# Designing a minibinder for a phage tail assembly chaperone

The target is a phage tail assembly chaperone from Psychrobacter.

Target sequence: MSLRDQIAAFGAKFNVKKLEGVGVDDLYIREISAGDRETFEDMITDNSIGNKVRAFIFVKSVCDKDGKLLFNDEDIEQVAEFKYSLLEKVFNESNKLNGITLGAVDDQDVLKNS

Starting minibinder: QKPLSVKERFLLQMEQLVKKGQMTEEQMQKVIEKAEQKGYSVDEKDESQQDPQLVYLFFYFLIKKILAQ

The two are predicted to dock like this:
Amino acid sequence: MSLRDQIAAFGAKFNVKKLEGVGVDDLYIREISAGDRETFEDMITDNSIGNKVRAFIFVKSVCDKDGKLLFNDEDIEQVAEFKYSLLEKVFNESNKLNGITLGAVDDQDVLKNS
Amino acid sequence: QKPLSVKERFLLQMEQLVKKGQMTEEQMQKVIEKAEQKGYSVDEKDESQQDPQLVYLFFYFLIKKILAQ
């Protein structure tokens, strides 16, 4: 296997985490792709924010145990109408998994640690 | 006496970054102007219409973006 192939295999392998206590057995989330991360950041800073940003993260994160996404972009409108508690849980756990800290502004791990 | 809002916390953090030379006054002003365009004026304290998580992420991502320029 070439170095190029090894790098591509590593870059395409997303970390997967099982969520407990969400009312559904075997609900998993995975890391979002670099492209989806850029879209998420743009939705937050540049576009109108509504309940669809949580639905966006949901469809880009929620997967089976093997990391295969269970929803797609066509599902965003439907997912936006799911229980808020489910969307919020997935959103919070996705941010943790992807290294996005939702901590206090005066915490040292917010803007000062680079 | 009251806990600071997310907006107030980021304003204070930006002021500290400017004092340390890690952020310019111009960069801080760009953040404030963008926040006003988005409806997240740092002078407003009415958070009942705003989702604190999304306000936090707005400032977090925007400040990172501006500092990376």
């Amino acid at each position: 296997m070439s170095l190029r192939d090894q790098i591509a295999a590593f870059g395409a392998k997303f970390n997967v985490k099982k969520l407990e206590g969400v009312g559904v057995d075997d609900l998993y989330i995975r890391e979002i792709s670099a492209g989806d991360r850029e879209t998420f950041e743009d939705m937050i800073t540049d576009n109108s924010i509504g309940n669809k940003v949580r639905a966006f993260i949901f469809v880009k994160s929620v997967c089976d145990k093997d990391g295969k996404l269970l929803f797609n972009d066509e599902d965003i409108e439907q997912v936006a109408e799911f229980k808020y508690s489910l969307l919020e849980k997935v959103f919070n756990e996705s941010n943790k998994l992807n290294g996005i800290t939702l901590g206090a502004v005066d915490d040292q791990d917010v803007l000062k640690n680079s | 006496q009251k806990p600071l809002s997310v907006k107030e916390r980021f304003l204070l953090q930006m002021e500290q970054l400017v004092k340390k030379g890690q952020m310019t006054e111009e960069q801080m002003q760009k953040v404030i102007e963008k926040a006003e365009q988005k409806g997240y004026s740092v002078d407003e304290k009415d958070e009942s219409q705003q989702d604190p998580q999304l306000v936090y992420l707005f400032f977090y991502f925007l400040i990172k973006k501006i500092l990376a320029q």

All structures and binding effects described here were computed, and none was measured.

## 1. F58L/Y60H

This pair of mutations in the binder's helix 3 ranked worse than the starting design. F58 had rested against target I44 and T45; leucine kept I44 but traded T45 for I49. Y60 had covered target V110 and L111, whereas histidine found no lasting partner. Shrinking both side chains probably left less nonpolar surface buried.

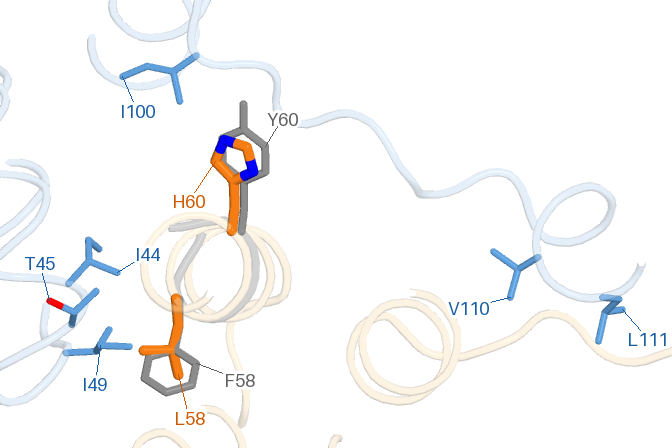
F58L/Y60H near target I44, T45, V110 and L111, with old side chains in gray, new ones in orange and target residues in blue. Only one of the repeated predictions is pictured each time, with dashes for its possible hydrogen bonds; the description keeps to bonds found in a majority of the models.

## 2. F10M/I63Y/K65N

The design with F10M/I63Y/K65N ranked far worse than the start. In helix 3, K65 had formed a salt bridge with target D42 and a hydrogen bond to T45, but the short, neutral asparagine only grazed E41. Tyrosine at 63 lost isoleucine's contact with target L111. Position 10, in helix 1, had no stable contact with either side chain.

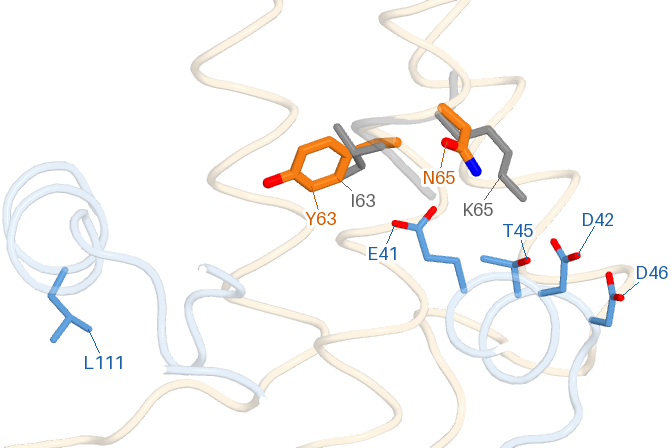
K65N and I63Y with target E41, D42, T45 and L111.

## 3. D51L/Q53Y

D51L/Q53Y was predicted to diminish binding. Binder loop residue D51 had paired with target R54, a salt bridge leucine cannot make. Nearby in helix 3, tyrosine kept glutamine's contact with target F91 and reached L102 and N95, but gave up hydrogen bonds to R54 and N92. Leaving target R54 without these polar partners may have been the main cost.

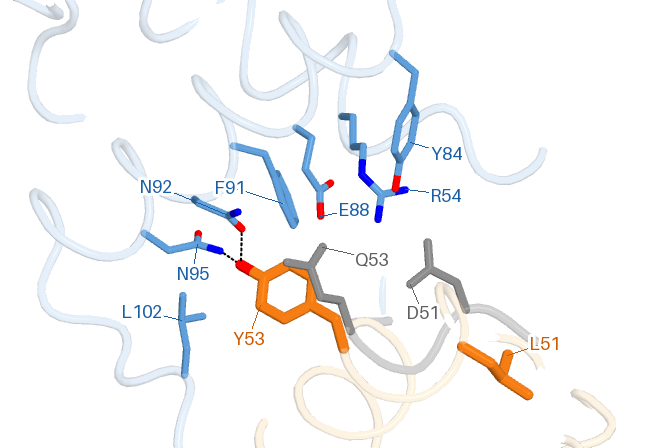
Q53Y and D51L with target R54, F91, N92, N95 and L102.

## 4. Y56M/F61E

Changing two aromatic residues of helix 3 through Y56M/F61E gave a worse ranking. Y56 had hydrogen-bonded to the target backbone at T101 and G103, while methionine merely brushed L102. F61 had sat among target F40, E41, I44 and I100. Glutamate lost F40 and I100 and brought a negative charge close to E41, a likely source of repulsion. The binder also settled in a different position.

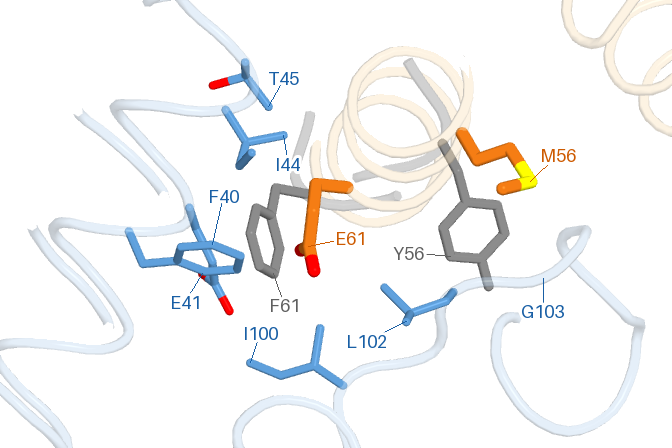
F61E and Y56M with target F40, E41, I44, I100, L102 and G103.

## 5. Q13L/K65R

Q13L/K65R ranked better than the start and became the best design so far. Arginine at 65 kept lysine's links to target D42 and T45 and added a salt bridge with E41, plausibly because its broad guanidinium group can serve neighboring carboxylates. In helix 1, leucine lost glutamine's contact with target L111 and had no firm partner in this model, so its contribution was unclear. Both mutations were carried forward.

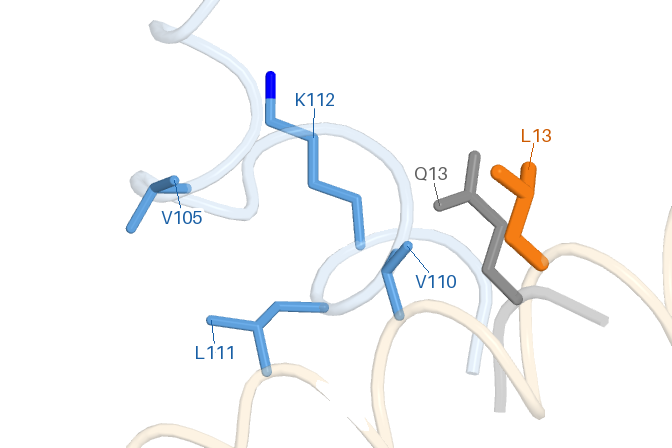
Q13L with target V105, V110, L111 and K112.

## 6. Y56L/R65E

Compared with the new best design, Y56L/R65E was predicted to diminish binding. Leucine at 56 still touched target L102 and V105 but, lacking a hydroxyl, lost the hydrogen bond to the T101 backbone. Glutamate at 65 lost arginine's interactions with target E41, D42 and T45, as expected for an acid facing an acidic patch.

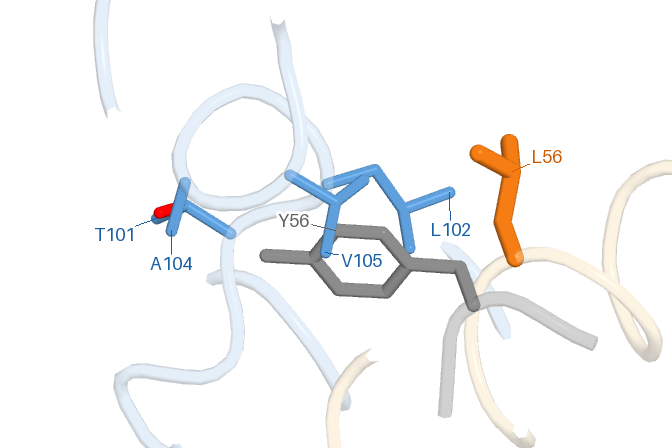
Y56L with target T101, L102, A104 and V105.

## 7. R9Q/K20R/Y40M

R9Q/K20R/Y40M was predicted to boost binding, and all three mutations were kept in the best design so far. In helix 1, arginine at 20 formed a salt bridge with target D107 where lysine had lacked a stable partner, and glutamine at 9 preserved the contact with V105. Methionine at loop position 40 stayed against target N47 without tyrosine's hydrogen bond.

Elsewhere, binder Q22 reached target L111, binder Q53 reached L102, and binder K64 hydrogen-bonded to the D109 backbone. The new salt bridge was a plausible contributor, but no mutation was tested alone.

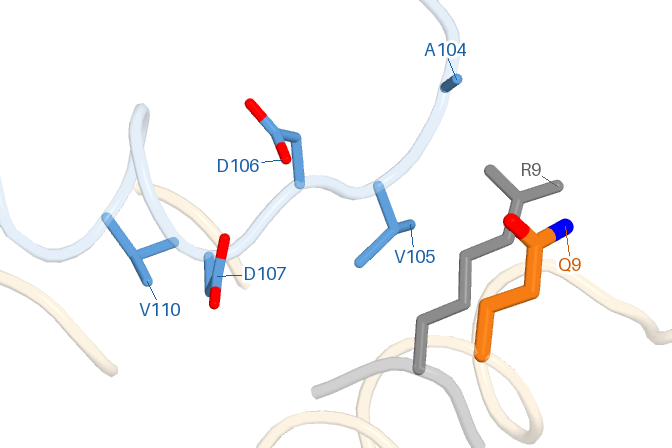
R9Q with target A104, V105, D106, D107 and V110.

## 8. K38N/L67E

The K38N/L67E design ranked worse than the best design so far. At the end of helix 2, asparagine kept the backbone hydrogen bond to target N47 but could not reproduce lysine's salt bridge with D46. In helix 3, glutamate at 67 lost leucine's light contact with target V110 and L111. Both mutations made the binder more negative, which may suit this acid-rich surface poorly.

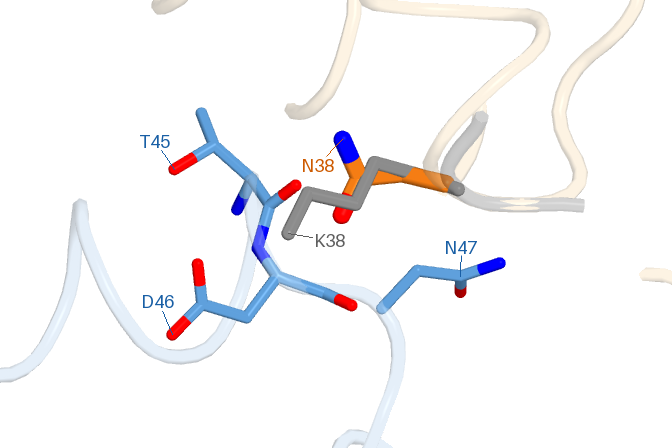
K38N with target T45, D46 and N47.

## 9. L17M/E47I

With L17M/E47I, the ranking was far worse. L17 in helix 1 had leaned on target L111, and methionine did not hold that contact. Isoleucine at binder loop position 47 only skimmed target N47, where glutamate had had no partner. The binder moved on the target, and its Q9, F10 and L13 all left V105, so the penalty may reflect a displaced helix 1.

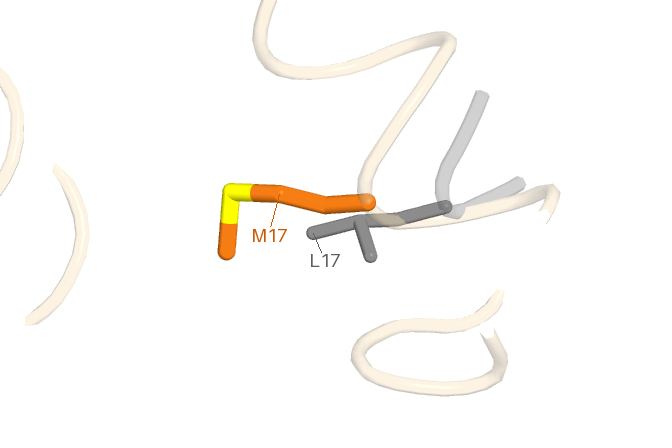
L17M, with the old binder laid onto the new pose and no target residue close enough to draw.

## 10. Q9N/F10I/L54R

Q9N/F10I/L54R was predicted to diminish binding. The smaller side chains at 9 and 10 both lost contact with target V105. In helix 3, L54 had touched target V53 and F91; arginine kept V53 and hydrogen-bonded to N51 but lost F91. That polar gain apparently did not offset the lost packing.

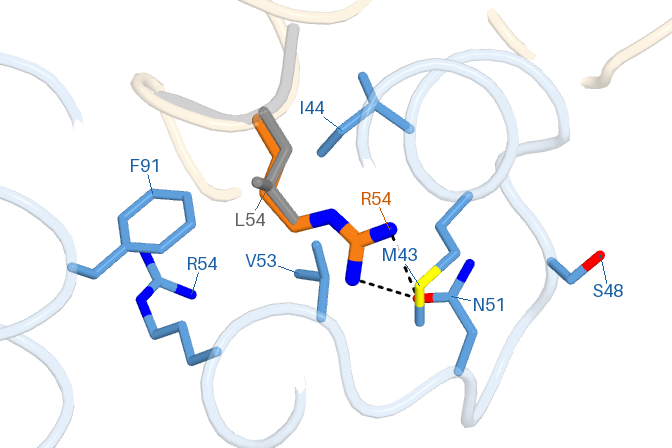
L54R with target N51, V53, R54 and F91.

## 11. K2P/Q16E

K2P/Q16E ranked about the same as the best design so far and was not kept. Neither position 2, in the opening loop, nor position 16, in helix 1, engaged the target consistently before or after, which fits the neutral outcome.

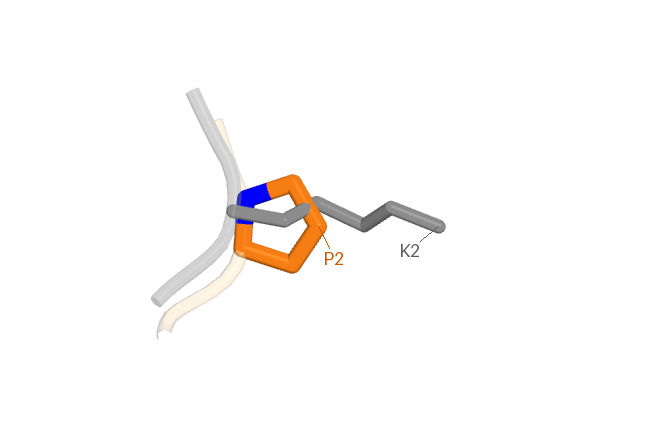
K2P, with no target residue near enough to be shown.

## 12. L54N/F61Y

This design, carrying L54N/F61Y, ranked far worse. Asparagine at 54 exchanged nonpolar contacts with target V53 and F91 for a hydrogen bond to target R54. Tyrosine at 61 stayed against target F40 and E41 but lost I44 and I100. Its added hydroxyl may have been hard to accommodate in this largely hydrophobic site, although the two mutations' effects could not be separated.

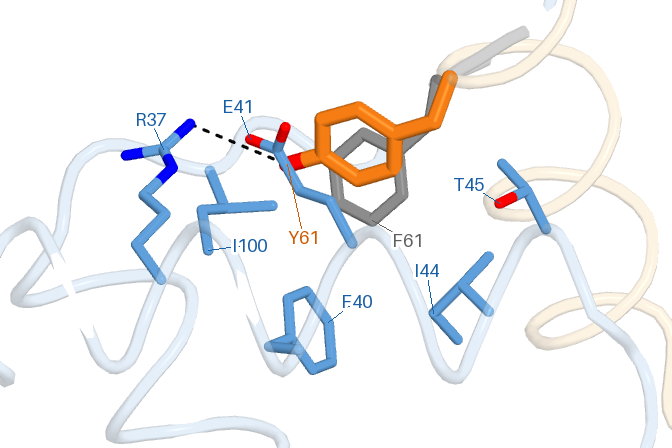
F61Y with target F40, E41, I44 and I100.

## 13. L13Y/R20E/L62R

A large drop in predicted binding followed L13Y/R20E/L62R. In the best design so far, L13 had come to lie against target V105, D106, D107 and V110; the bulkier tyrosine kept only V105. Reversing the charge at 20 removed the salt bridge with target D107. Arginine at 62, in helix 3, touched target T45 more fully than leucine had, but this evidently did not compensate for the losses along helix 1.

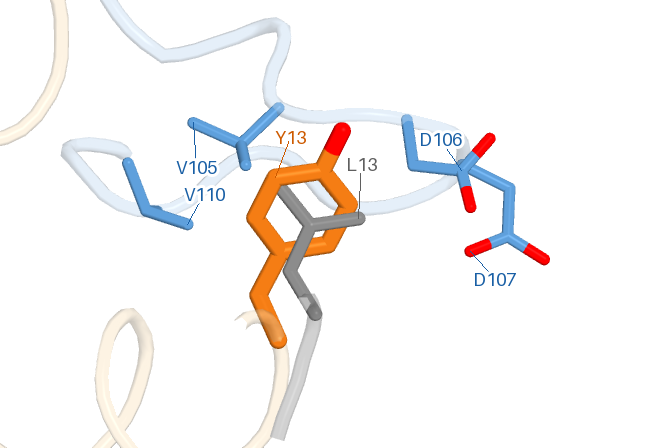
L13Y with target V105, D106, D107 and V110.

## 14. F10E/K64L/R65Q

F10E/K64L/R65Q ranked worse. K64 in helix 3 had hydrogen-bonded to the target backbone at D109 and K112 and lain against V110 and S114; leucine held none of these. Glutamine at 65 lost the salt bridges to target E41 and D42, and glutamate at 10 left V105 for a faint contact with A104. Removing two positive charges while adding a negative one probably weakened electrostatic complementarity.

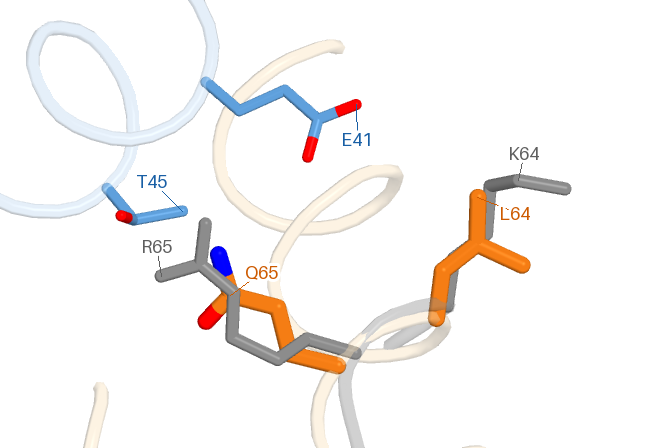
K64L and R65Q with target E41 and T45, the old binder being laid onto the new pose.

## 15. L54E/K64L

Binding was predicted to diminish with L54E/K64L. Glutamate at 54 gained a salt bridge with target R54 but left V53 and F91. Leucine at 64 touched target V110 and N113 but had no amino group for the backbone hydrogen bonds. Like arginine and asparagine before it, glutamate at 54 traded packing for a polar contact in a design that fell behind.

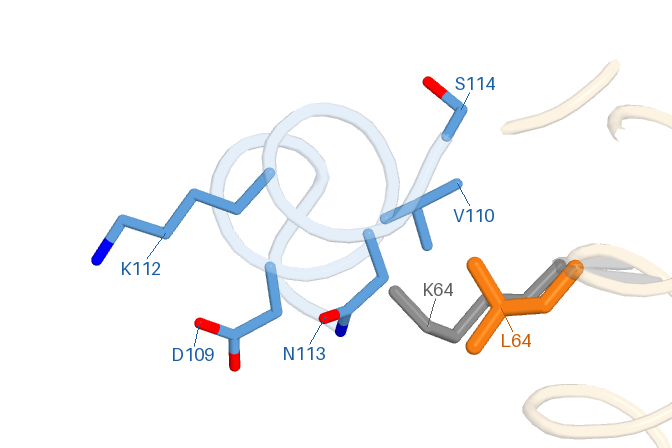
K64L with target D109, V110, K112, N113 and S114.

## 16. G39N/F61L/K64Y

The combination G39N/F61L/K64Y ranked far worse. Leucine at 61 kept target E41 and I44 but no longer reached F40 or I100, suggesting that hydrophobicity without the ring's size and shape was insufficient. Tyrosine at 64 lost all of lysine's contacts. Loop position 39 stayed at the fringe of target N47, while binder K38 lost its salt bridge with D46.

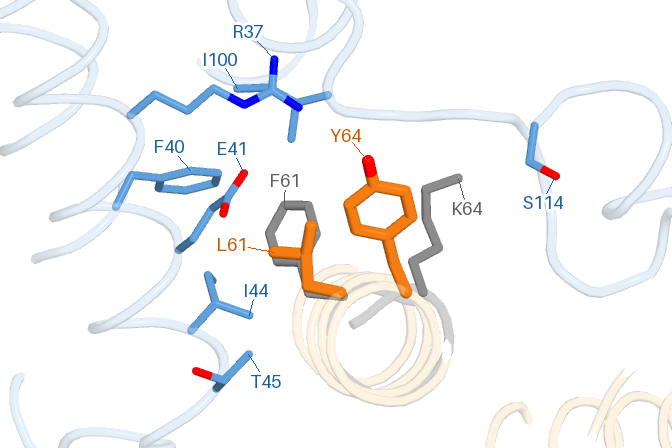
F61L and K64Y with target F40, E41, I44, I100 and S114.

## 17. L17F/F58L

L17F/F58L was predicted to diminish binding sharply. Phenylalanine at 17 kept target L111 and added D107 and V110, though binder Q22 lost L111. Leucine at 58 retained target T45 but lost I44 and N47, and binder K38 lost its backbone hydrogen bond to N47. Both designs containing F58L fared worse, which suggested a preference for the ring, but neither isolated it.

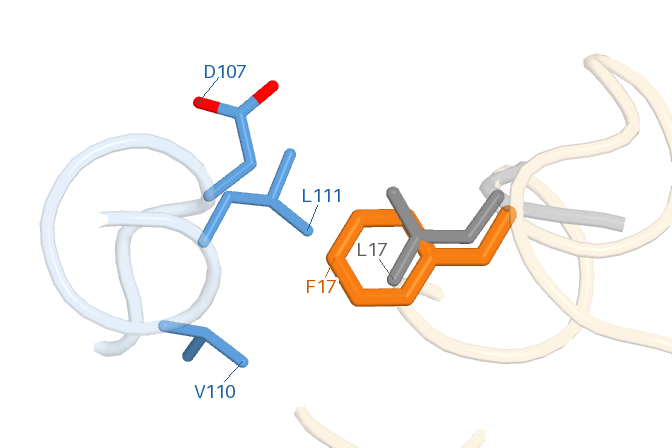
L17F with target D107, V110 and L111.

## 18. Q9L/R20Q

Making Q9L/R20Q in helix 1 led to a worse ranking. Leucine at 9 lay against target V110 and L111 instead of V105, and binder F10 and L13 also lost V105. Neutral glutamine at 20 gave up the salt bridge with target D107. Together these changes seemed to loosen the helix's hold on that target segment.

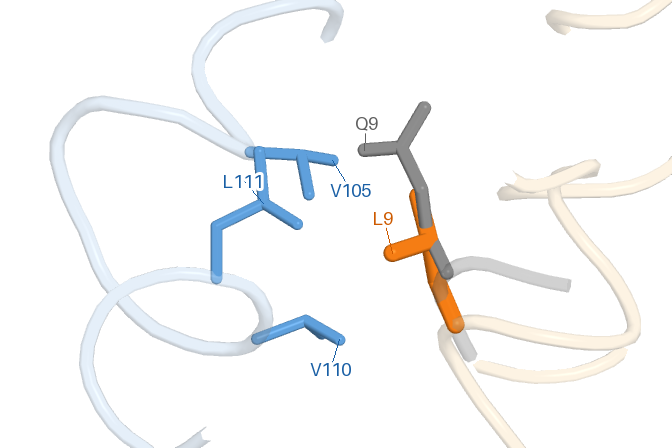
Q9L with target V105, V110 and L111.

## 19. F10P/Y60K/K64R

F10P/Y60K/K64R ranked worse than the best design so far. Proline, which tends to disrupt helices, lost F10's contact with target V105. Lysine at 60 replaced tyrosine's packing against target D109 and V110 with hydrogen bonds to T101 and a salt bridge to D107. Arginine at 64 left the target backbone and paired with E41, close to the like-charged R37. Keeping the positive charge thus did not preserve lysine's interactions.

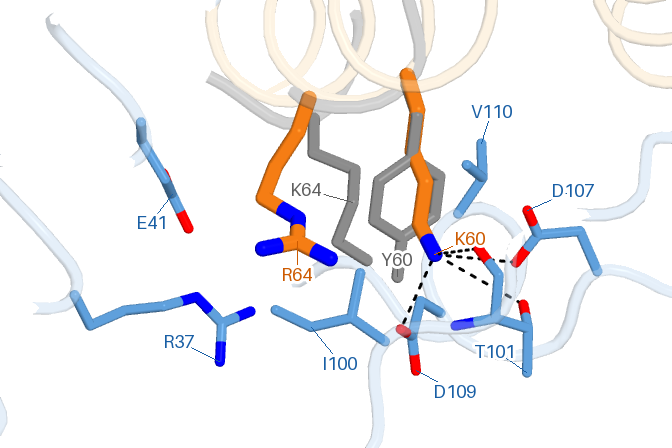
Y60K and K64R with target R37, E41, T101, D107, D109 and V110.

## What the predictions favor

The best design overall was design 7, which carried R9Q/Q13L/K20R/Y40M/K65R. It ranked better than the start, and its interface was predicted with confidence.

Final minibinder: QKPLSVKEQFLLLMEQLVKRGQMTEEQMQKVIEKAEQKGMSVDEKDESQQDPQLVYLFFYFLIKRILAQ

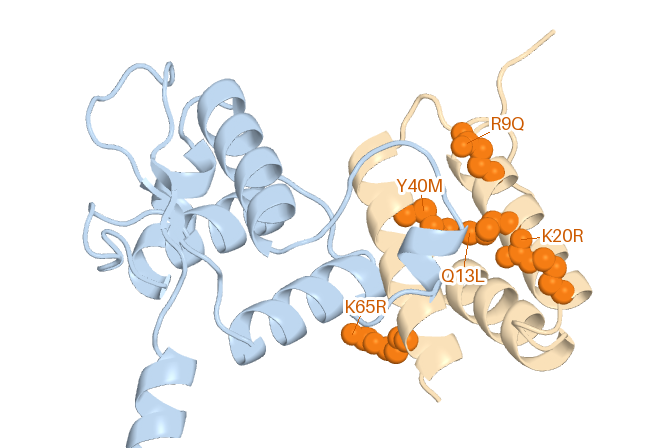
The final complex, with the target in pale blue, the binder in pale orange and side chains that differ from the start as orange spheres.

Because mutations always came in groups, preferences at single positions remain inferences. The predictions favored a hydrophobic face on binder helix 3: F61 against target F40, I44 and I100, F58 against I44 and T45, and L54 against V53 and F91. Binder L57, never mutated, lay between target I44, F91 and L102. Tyrosine suited position 56, where it hydrogen-bonded to the target T101 backbone, and position 60, beside target V110.

Around that core, the favored designs matched the target's charges. Binder R65 met target E41 and D42, R20 met D107, and K38 met D46, while binder D51 and Q53 engaged target R54. Lysine at 64 bonded to the backbone of the target's C-terminal segment, against which helix 1 also laid Q9, F10, L13 and L17.

The predictions argued against replacing the aromatics of helix 3, putting polar residues at 54, enlarging the leucines at 13 and 17, substituting K64, or removing the positive charges facing the target's acids. New salt bridges and hydrogen bonds tended not to pay off when they came at the expense of existing nonpolar packing.